# Nanobody variants against acyl carrier protein

Target, bacterial acyl carrier protein: MNNRMKYNKVFTTLFNINDSQLNEDFTFNNVENWDSIVHLSLITELEYTFNIMFETEDILSFGSYENGMRILEKYEISFNDV

Starting nanobody, numbered sequentially: QVQLVESGGGLVQAGGSLRLSCAASRSDVSIFIMGWYRQAPGKQRELVADIAFDGRTRYADSVKGRFTIARDNAKNTAYLQMNSLKPEDTAVYYCNALLVEELLELLWGQGTQVTVSS

Predicted complex (target, then binder):
């Protein structure tokens, strides 16, 4: 399973949604059930999925589905191979 | 409402040891991650070590093998054991903690000076 599929699966499983809802508007501010507890579940699941440990600033600035991929590239997780 | 109380800094000779401690003022709150950053004059603040609620740790390359971080979740307290100290470890050390309440809140301690003389 490629990195994009792993990433999407964390979101779809946690938020009980499908891939079509994952876009640039899927943000902490727009998604009603994205509260602090769900956020840290998301962070923890991504950490286990990609075997990383986020810096605290990256946890706080995660913000959205799209920005999360940009942050993960800093941890050498590439999403460019489609 | 929640404050971080730091202790344990000071002046030490190169090769010596110090133990920093950072305690949250309440033990009935949830803290996702606790850690230390340091800032030397004229430099950017850098992560030294942190420890997540589940015990996973991270260390800056410059301190690996010399520093050890631990936490006591019952007391919401973290400890940084600093061994084999070098003059380049001289900095103000700030503990921080990511508090989990209705919103995420990042708390910072007041900072503790560590000075390592050659």
């Amino acid at each position: 399973m490629n990195n994009r599929m792993k990433y999407n699966k964390v979101f779809t499983t946690l938020f009980n949604i499908n891939d079509s809802q994952l876009n640039e508007d899927f943000t902490f501010n727009n998604v009603e059930n994205w509260d602090s507890i769900v956020h840290l579940s998301l962070i923890t699941e991504l950490e286990y999925t990609f075997n990383i440990m986020f810096e605290t600033e990256d946890i706080l600035s995660f913000g959205s589905y799209e920005n999360g991929m940009r942050i993960l590239e800093k941890y050498e997780i590439s999403f460019n191979d489609v | 409402q929640v404050q971080l109380v730091e202790s344990g800094g000071g002046l030490v000779q190169a090769g010596g040891s110090l133990r920093l401690s950072c305690a949250a003022s309440r033990s009935d709150v949830s803290i996702f991650i606790m850690g230390w950053y340091r800032q030397a004059p004229g430099k950017q603040r850098e992560l030294v070590a942190d420890i997540a609620f589940d015990g996973r740790t991270r260390y800056a390359d410059s301190v690996k093998g010399r520093f050890t971080i631990a936490r006591d979740n019952a007391k919401n307290t973290a400890y940084l054991q600093m061994n084999s100290l070098k003059p380049e470890d001289t900095a103000v050390y700030y503990c921080n903690a990511l508090l989990v309440e209705e919103l995420l809140e990042l708390l910072w301690g007041q900072g503790t000076q560590v000075t390592v003389s050659s």

All structures and binding outcomes here are computer predictions, not measurements.

## Variant 1

In the model, does F32L/L103A tighten or loosen the complex relative to the reference (the best design so far, here the starting nanobody)?

Result: It loosens the modelled complex. In the reference, F32 in CDR1 packs against target L40, I43 and I59, while L103 in CDR3 only grazes target S36. The variant has no reliable pose, and this pair cannot separate the mutations' effects.

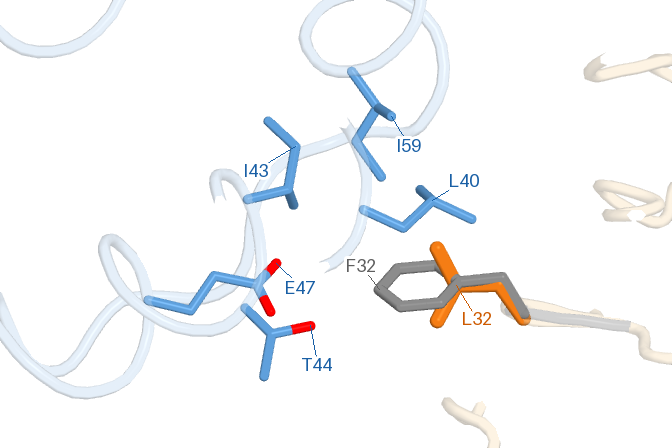
F32L overlaid on the reference pose near target L40, I43 and I59, with the old side chain gray, the new orange and target residues blue. Each close-up shows one of several predicted models, with close polar atoms joined by dashes; the text counts only contacts that most of the models share.

## Variant 2

Should we expect F32L alone to leave binding intact or change it?

Result: Predicted binding changes for the worse. The pose again becomes uncertain, so this mutation suffices to do harm. Leucine is hydrophobic but probably cannot cover target L40, I43 and I59 as a broad aromatic ring does.

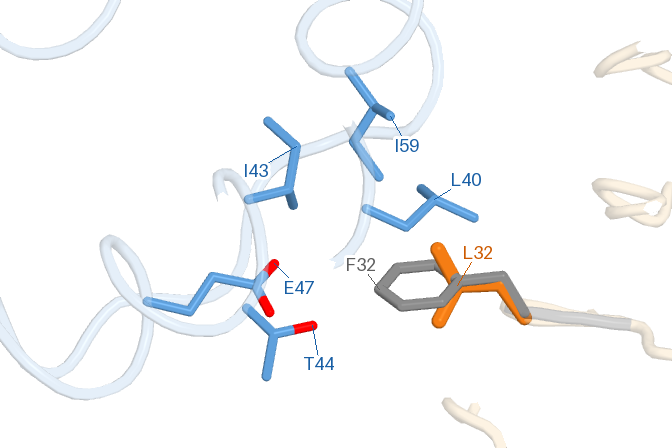
F32L overlaid on the reference pose near target L40, I43 and I59.

## Variant 3

Which way does predicted affinity move with L104M?

Result: It stays about level, so L104 remains. This CDR3 leucine packs against target S36, L40 and L60, whereas methionine meets L40, I43 and I59 in a shifted pose. Binder R56, E101 and L106 gain contacts with target N29, T56 and S36, respectively. One hydrophobic fit seems to substitute for another.

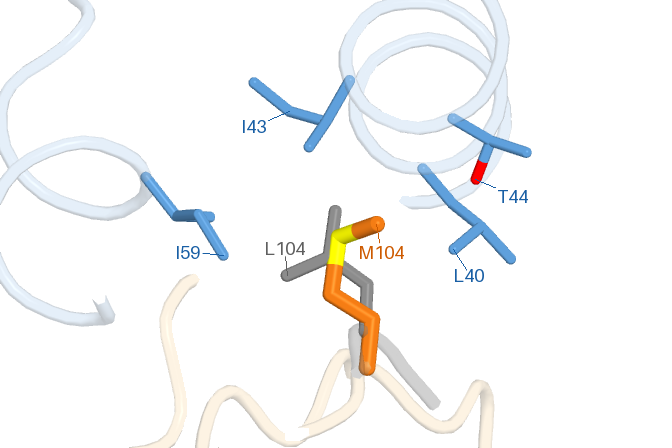
L104M near target L40, I43 and I59, with the old binder overlaid on the new pose.

## Variant 4

Does F53K/T57A make the modelled binder less sticky toward the target?

Result: No, it is predicted to be stickier and becomes the reference. In CDR2, F53 only brushes target T44, and lysine finds no lasting contact. Binder residue 57 grazes target M53 either way. Binder R56 gains a hydrogen bond to the target's I52 backbone, but the contacts do not reveal which mutation helps.

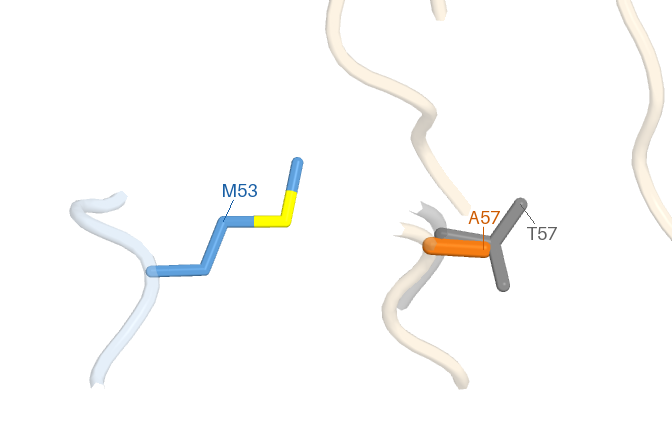
T57A beside target M53.

## Variant 5

Does I33R tighten or loosen the computed complex?

Result: It tightens the computed complex greatly, giving a new reference. In CDR1, isoleucine only skims target M53, F54 and T56. Arginine forms a salt bridge with target E47, packs against M53 and hydrogen-bonds to the F54 backbone. Its long reach and charged tip apparently outweigh the loss of hydrogen bonds from binder R56 to target I52 and binder E101 to target S36.

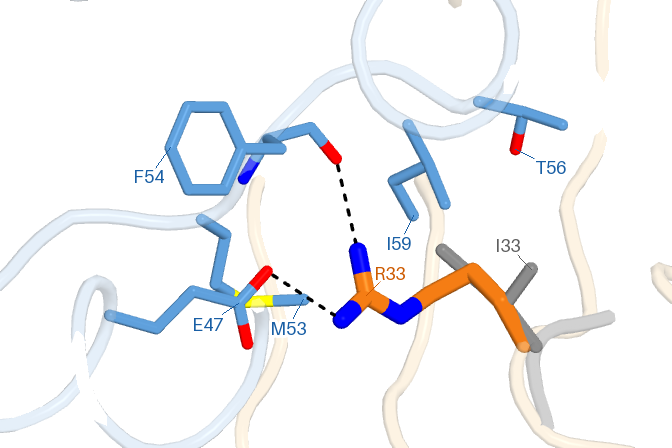
I33R among target E47, M53 and F54.

## Variant 6

Is F32Y expected to preserve binding or alter it?

Result: Predicted binding is essentially preserved, and F32 stays. Tyrosine keeps the packing against target L40, I43 and I59 and adds a hydrogen bond to T44, while binder L98 loses target L60. The ring appears to matter more than the hydroxyl.

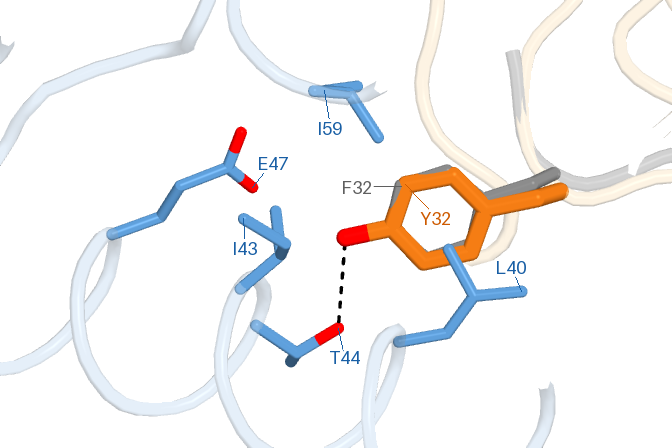
F32Y beside target L40, I43, T44 and I59.

## Variant 7

In which direction does F32I/D54N take predicted affinity?

Result: Sharply downward. Binder I32 keeps only target L40 from the ring's patch, and N54 in CDR2 loses aspartate's hydrogen bond to target Y48. Binder R56 trades target E47 and Y48 for N51 and I52, while binder L104 leaves target S36. Either mutation could drive the decline.

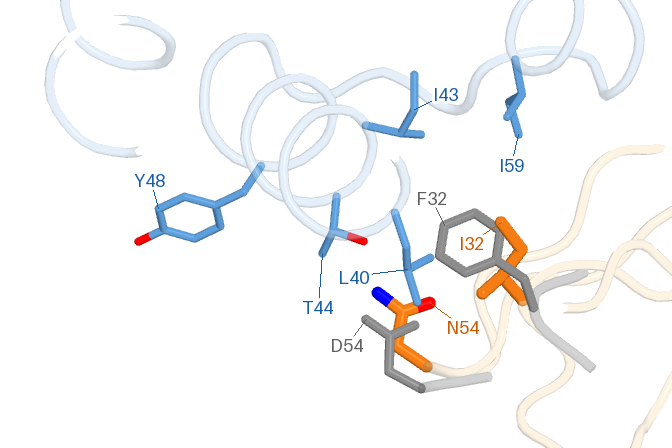
F32I/D54N near target L40, I43, Y48 and I59.

## Variant 8

With E102D, is the binder predicted to become less sticky?

Result: No, it is about equally sticky in the model, so E102 stays. This CDR3 residue hydrogen-bonds to target S36 through its backbone, which plausibly explains why a shorter side chain serves as well.

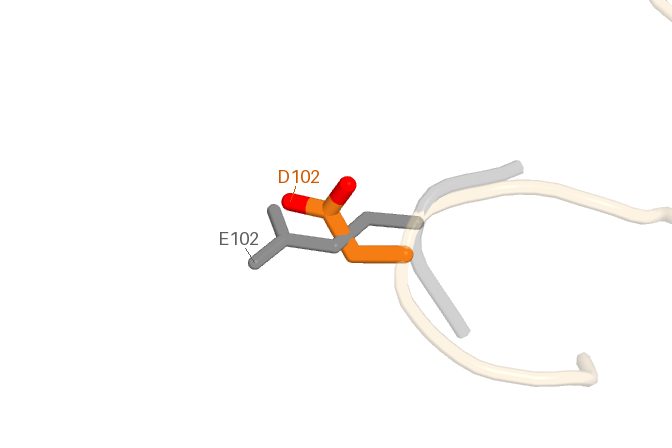
E102D, with no target residue close enough to draw.

## Variant 9

Does the modelled complex become tighter or looser with A52R?

Result: Looser, by prediction. In CDR2, alanine merely grazes target M53. Arginine takes over binder R33's salt bridge to target E47, packing against M53 and hydrogen bond to the F54 backbone, leaving R33 bonded to target T56. Although binder R56 and R58 gain contacts with target M53 and E55, the two arginines seem to compete for one site.

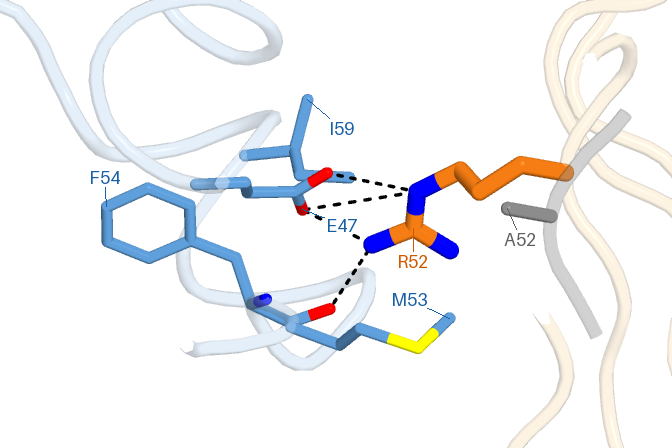
A52R beside target E47, M53 and F54.

## Variant 10

Should we expect R56F/L103R/L104T to leave binding intact?

Result: No, predicted binding is much worse. In CDR2, R56 packs against target E47 and Y48 and forms a salt bridge with E47; uncharged phenylalanine meets only M53. Binder D54 also loses target Y48. Small, polar T104 merely brushes leucine's former partners, and binder residue 103 still grazes target S36. Lost charge pairing and lost packing may both contribute.

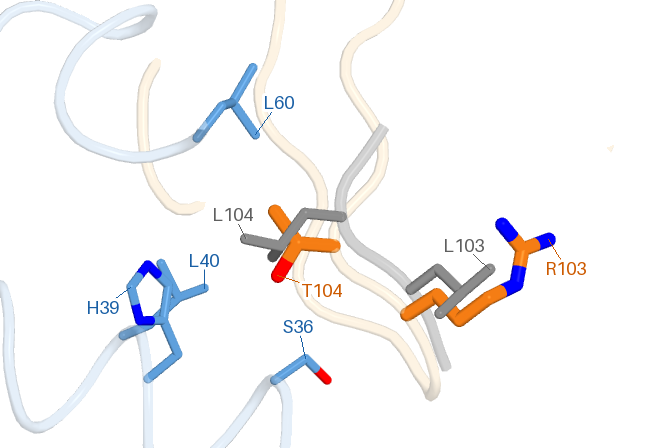
L104T and L103R near target S36, L40 and L60.

## Variant 11

Where does predicted affinity go with R33I/A57T/L103Q?

Result: Steeply downward. Binder I33 cannot reproduce arginine's bonds to target E47 and F54 and loses its packing against M53. Binder residues 57 and 103 remain marginal contacts, and R56 regains the target's I52 backbone. Given variant 5, losing R33 is the likeliest cause.

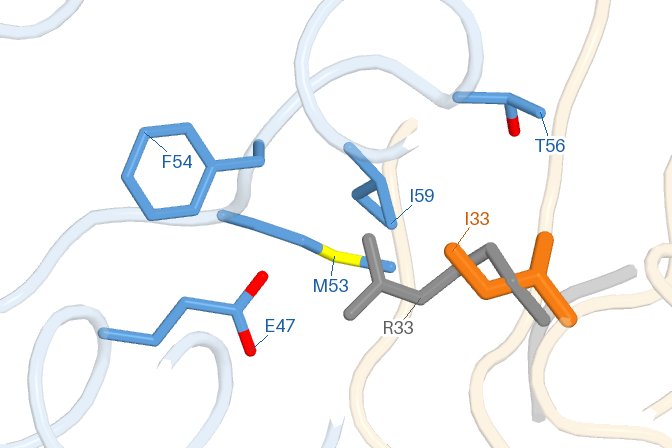
R33I near target E47, M53 and F54.

## Variant 12

Does F32I/R33Y/L104D leave the modelled binder less sticky?

Result: Yes, it is predicted to be far less sticky. No dependable pose emerges. The variant removes the ring that covers target L40, I43 and I59 and the charge that pairs with E47, and replaces a leucine on the hydrophobic patch with an acid. Any of these could hurt.

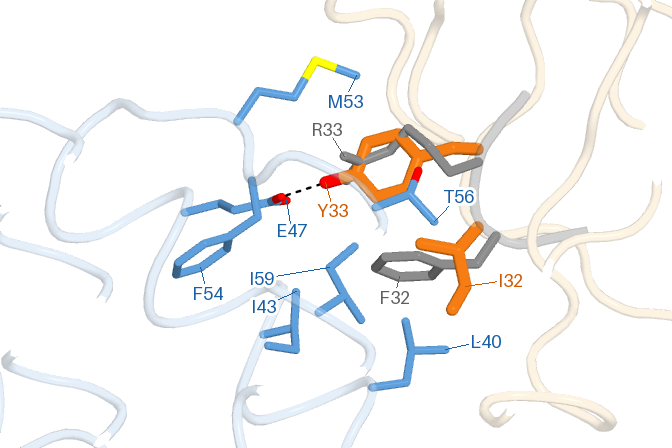
R33Y and F32I near target L40, I43, E47 and M53.

## Variant 13

In the model, does A52R/L103E tighten or loosen the complex?

Result: It loosens the modelled complex. Binder R52 again displaces R33 from target E47, M53 and F54, while binder residue 103 grazes target S36 before and after. The resemblance to variant 9 points to A52R.

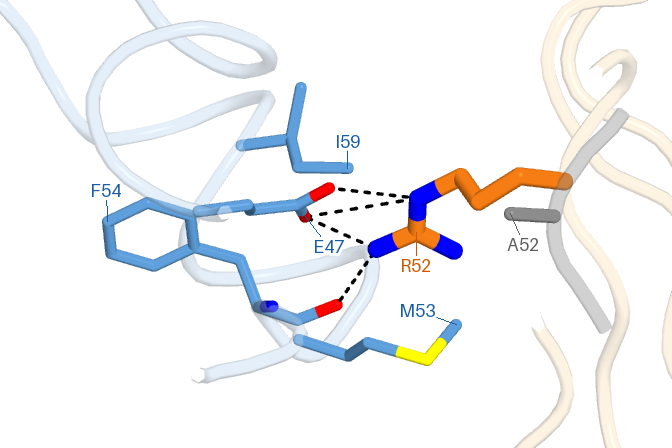
A52R near target E47, M53 and F54.

## Variant 14

Is binding expected to hold or change with R33S/R56Y/R58I?

Result: Predicted binding changes greatly for the worse. Both salt bridges to target E47 vanish, as do CDR2 residue R58's packing against target M53 and E55 and hydrogen bonds to the M53 and F54 backbone. The binder adopts a different pose, with S33 at target S36, Y56 at F28 and N29, and I58 at D35. Together, the arginines probably anchor the reference's orientation.

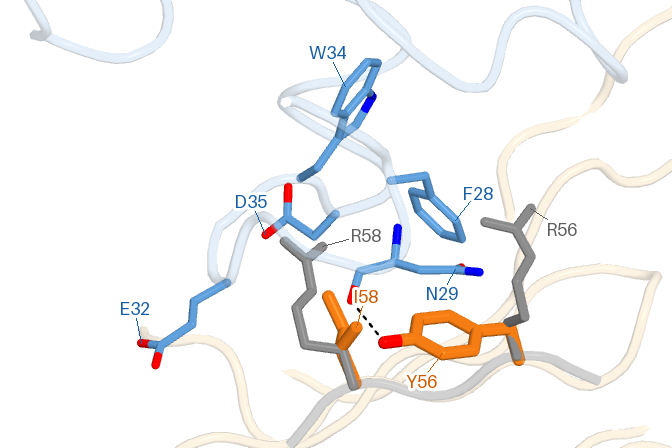
R58I and R56Y near target F28, N29 and D35, with the old binder overlaid on the new pose.

## Variant 15

Which way does A52R/E102D move predicted affinity?

Result: Far downward. Binder R52 once more takes R33's place at target E47, M53 and F54, while D102 keeps the backbone hydrogen bond to target S36. E102D is neutral alone, and the contacts do not explain why this pair fares worse than A52R.

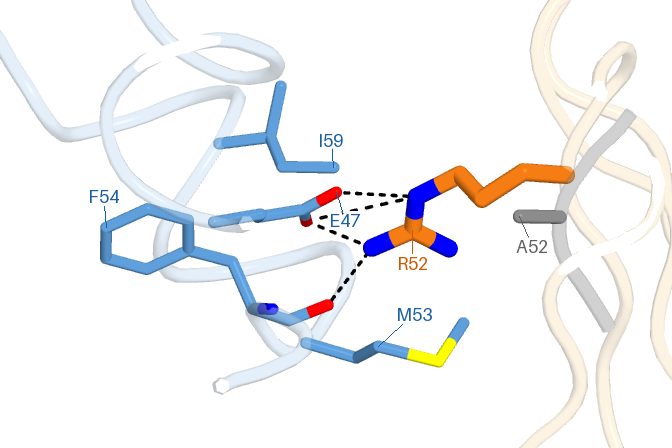
A52R with target E47, M53 and F54.

## Variant 16

Is the binder predicted to be less sticky with L98K/L106A?

Result: Yes, far less sticky in the model. Both CDR3 leucines pack against target T56 and L60, and L98 also meets I59. The variant yields no trustworthy pose. Lysine likely brings charge to a hydrophobic surface while alanine leaves a gap, though their effects cannot be separated.

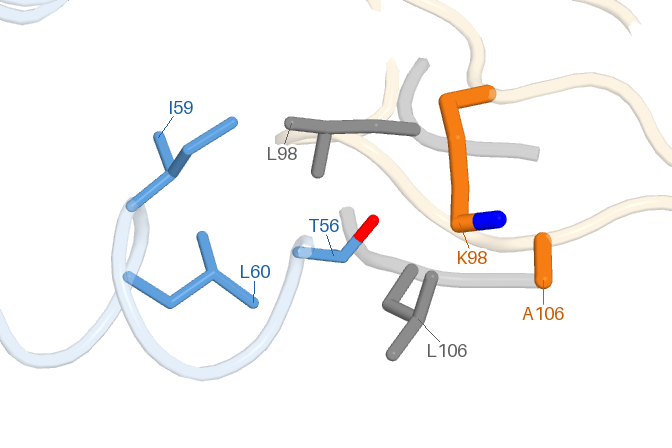
L98K/L106A near target T56, I59 and L60.

## Variant 17

Does R58Q/E101G/L103E tighten or loosen the computed complex?

Result: It tightens the computed complex and becomes the reference. Binder Q58 keeps arginine's packing and backbone hydrogen bond at target M53 but gives up F54 and E55; the binder's framework L47 now packs against target E55. In CDR3, G101 makes a backbone hydrogen bond to target S36, which glutamate only grazes, and E103 has no lasting contact. Glycine's flexibility may help the loop settle, but no mutation can be credited alone.

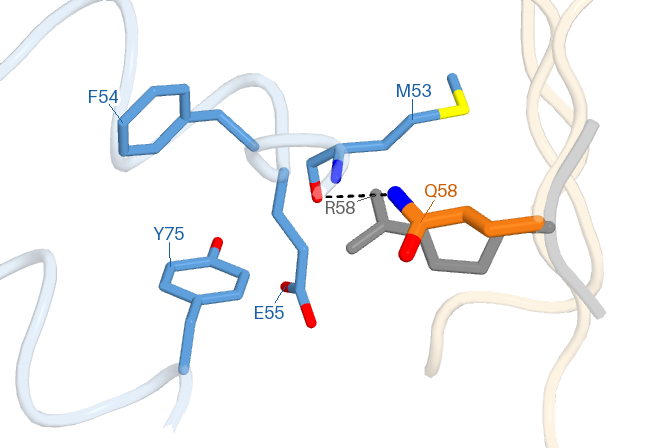
R58Q near target M53, F54 and E55.

## Variant 18

Should we expect A52R/A57T to leave binding intact or change it?

Result: Predicted binding changes for the worse, so the reference stands. Binder R52 engages target E47, M53 and F54, while R33 loses E47 and M53 and bonds to target T56. Binder F32 also loses target I43, and binder residue 57 still only grazes target M53. Competition between arginines again seems likely.

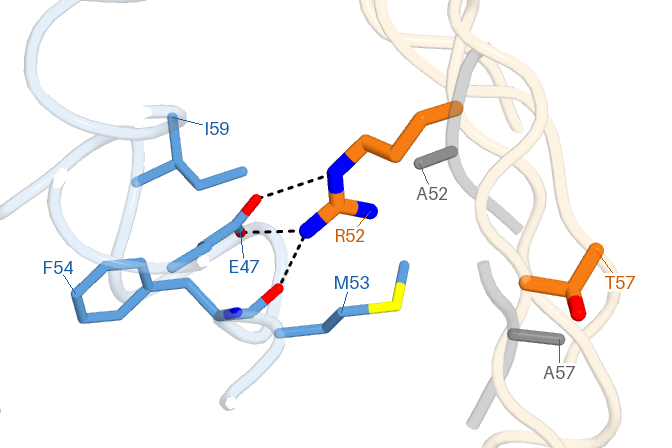
A52R/A57T near target E47, M53 and F54.

## What the target wants from a binder

The best design is variant 17, carrying I33R/F53K/T57A/R58Q/E101G/L103E. It has a confidently modelled interface and is predicted to bind far better than the starting nanobody.

Final sequence: QVQLVESGGGLVQAGGSLRLSCAASRSDVSIFRMGWYRQAPGKQRELVADIAKDGRAQYADSVKGRFTIARDNAKNTAYLQMNSLKPEDTAVYYCNALLVGEELELLWGQGTQVTVSS

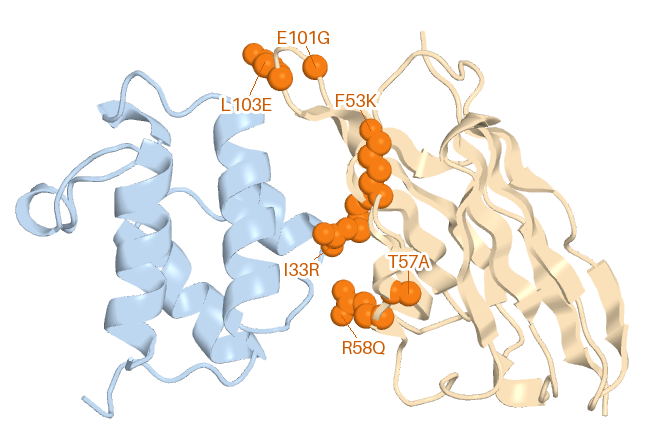
The final complex, with the target pale blue, the binder pale orange and side chains that differ from the start as orange spheres.

The predictions favor hydrophobic cover for the target's helical patch of L40, I43, I59 and L60. That means an aromatic ring at binder position 32 and nonpolar side chains like those of L98, V100, L104 and L106, with methionine tolerated at 104.

Beside that patch, they favor arginine at binder position 33, where it reaches target E47, M53 and the F54 backbone. Binder R56 and D54 engage target E47 and Y48, and Q58 holds target M53, though none is tested alone. Binder positions 101 and 102 meet target S36 through their backbones, while 53, 57 and 103 make little contact.

The predictions argue against replacing the ring at binder position 32 with an aliphatic side chain, removing R33, or adding a rival arginine at 52. Combinations that put small or charged residues in place of the packing CDR3 leucines also fare poorly.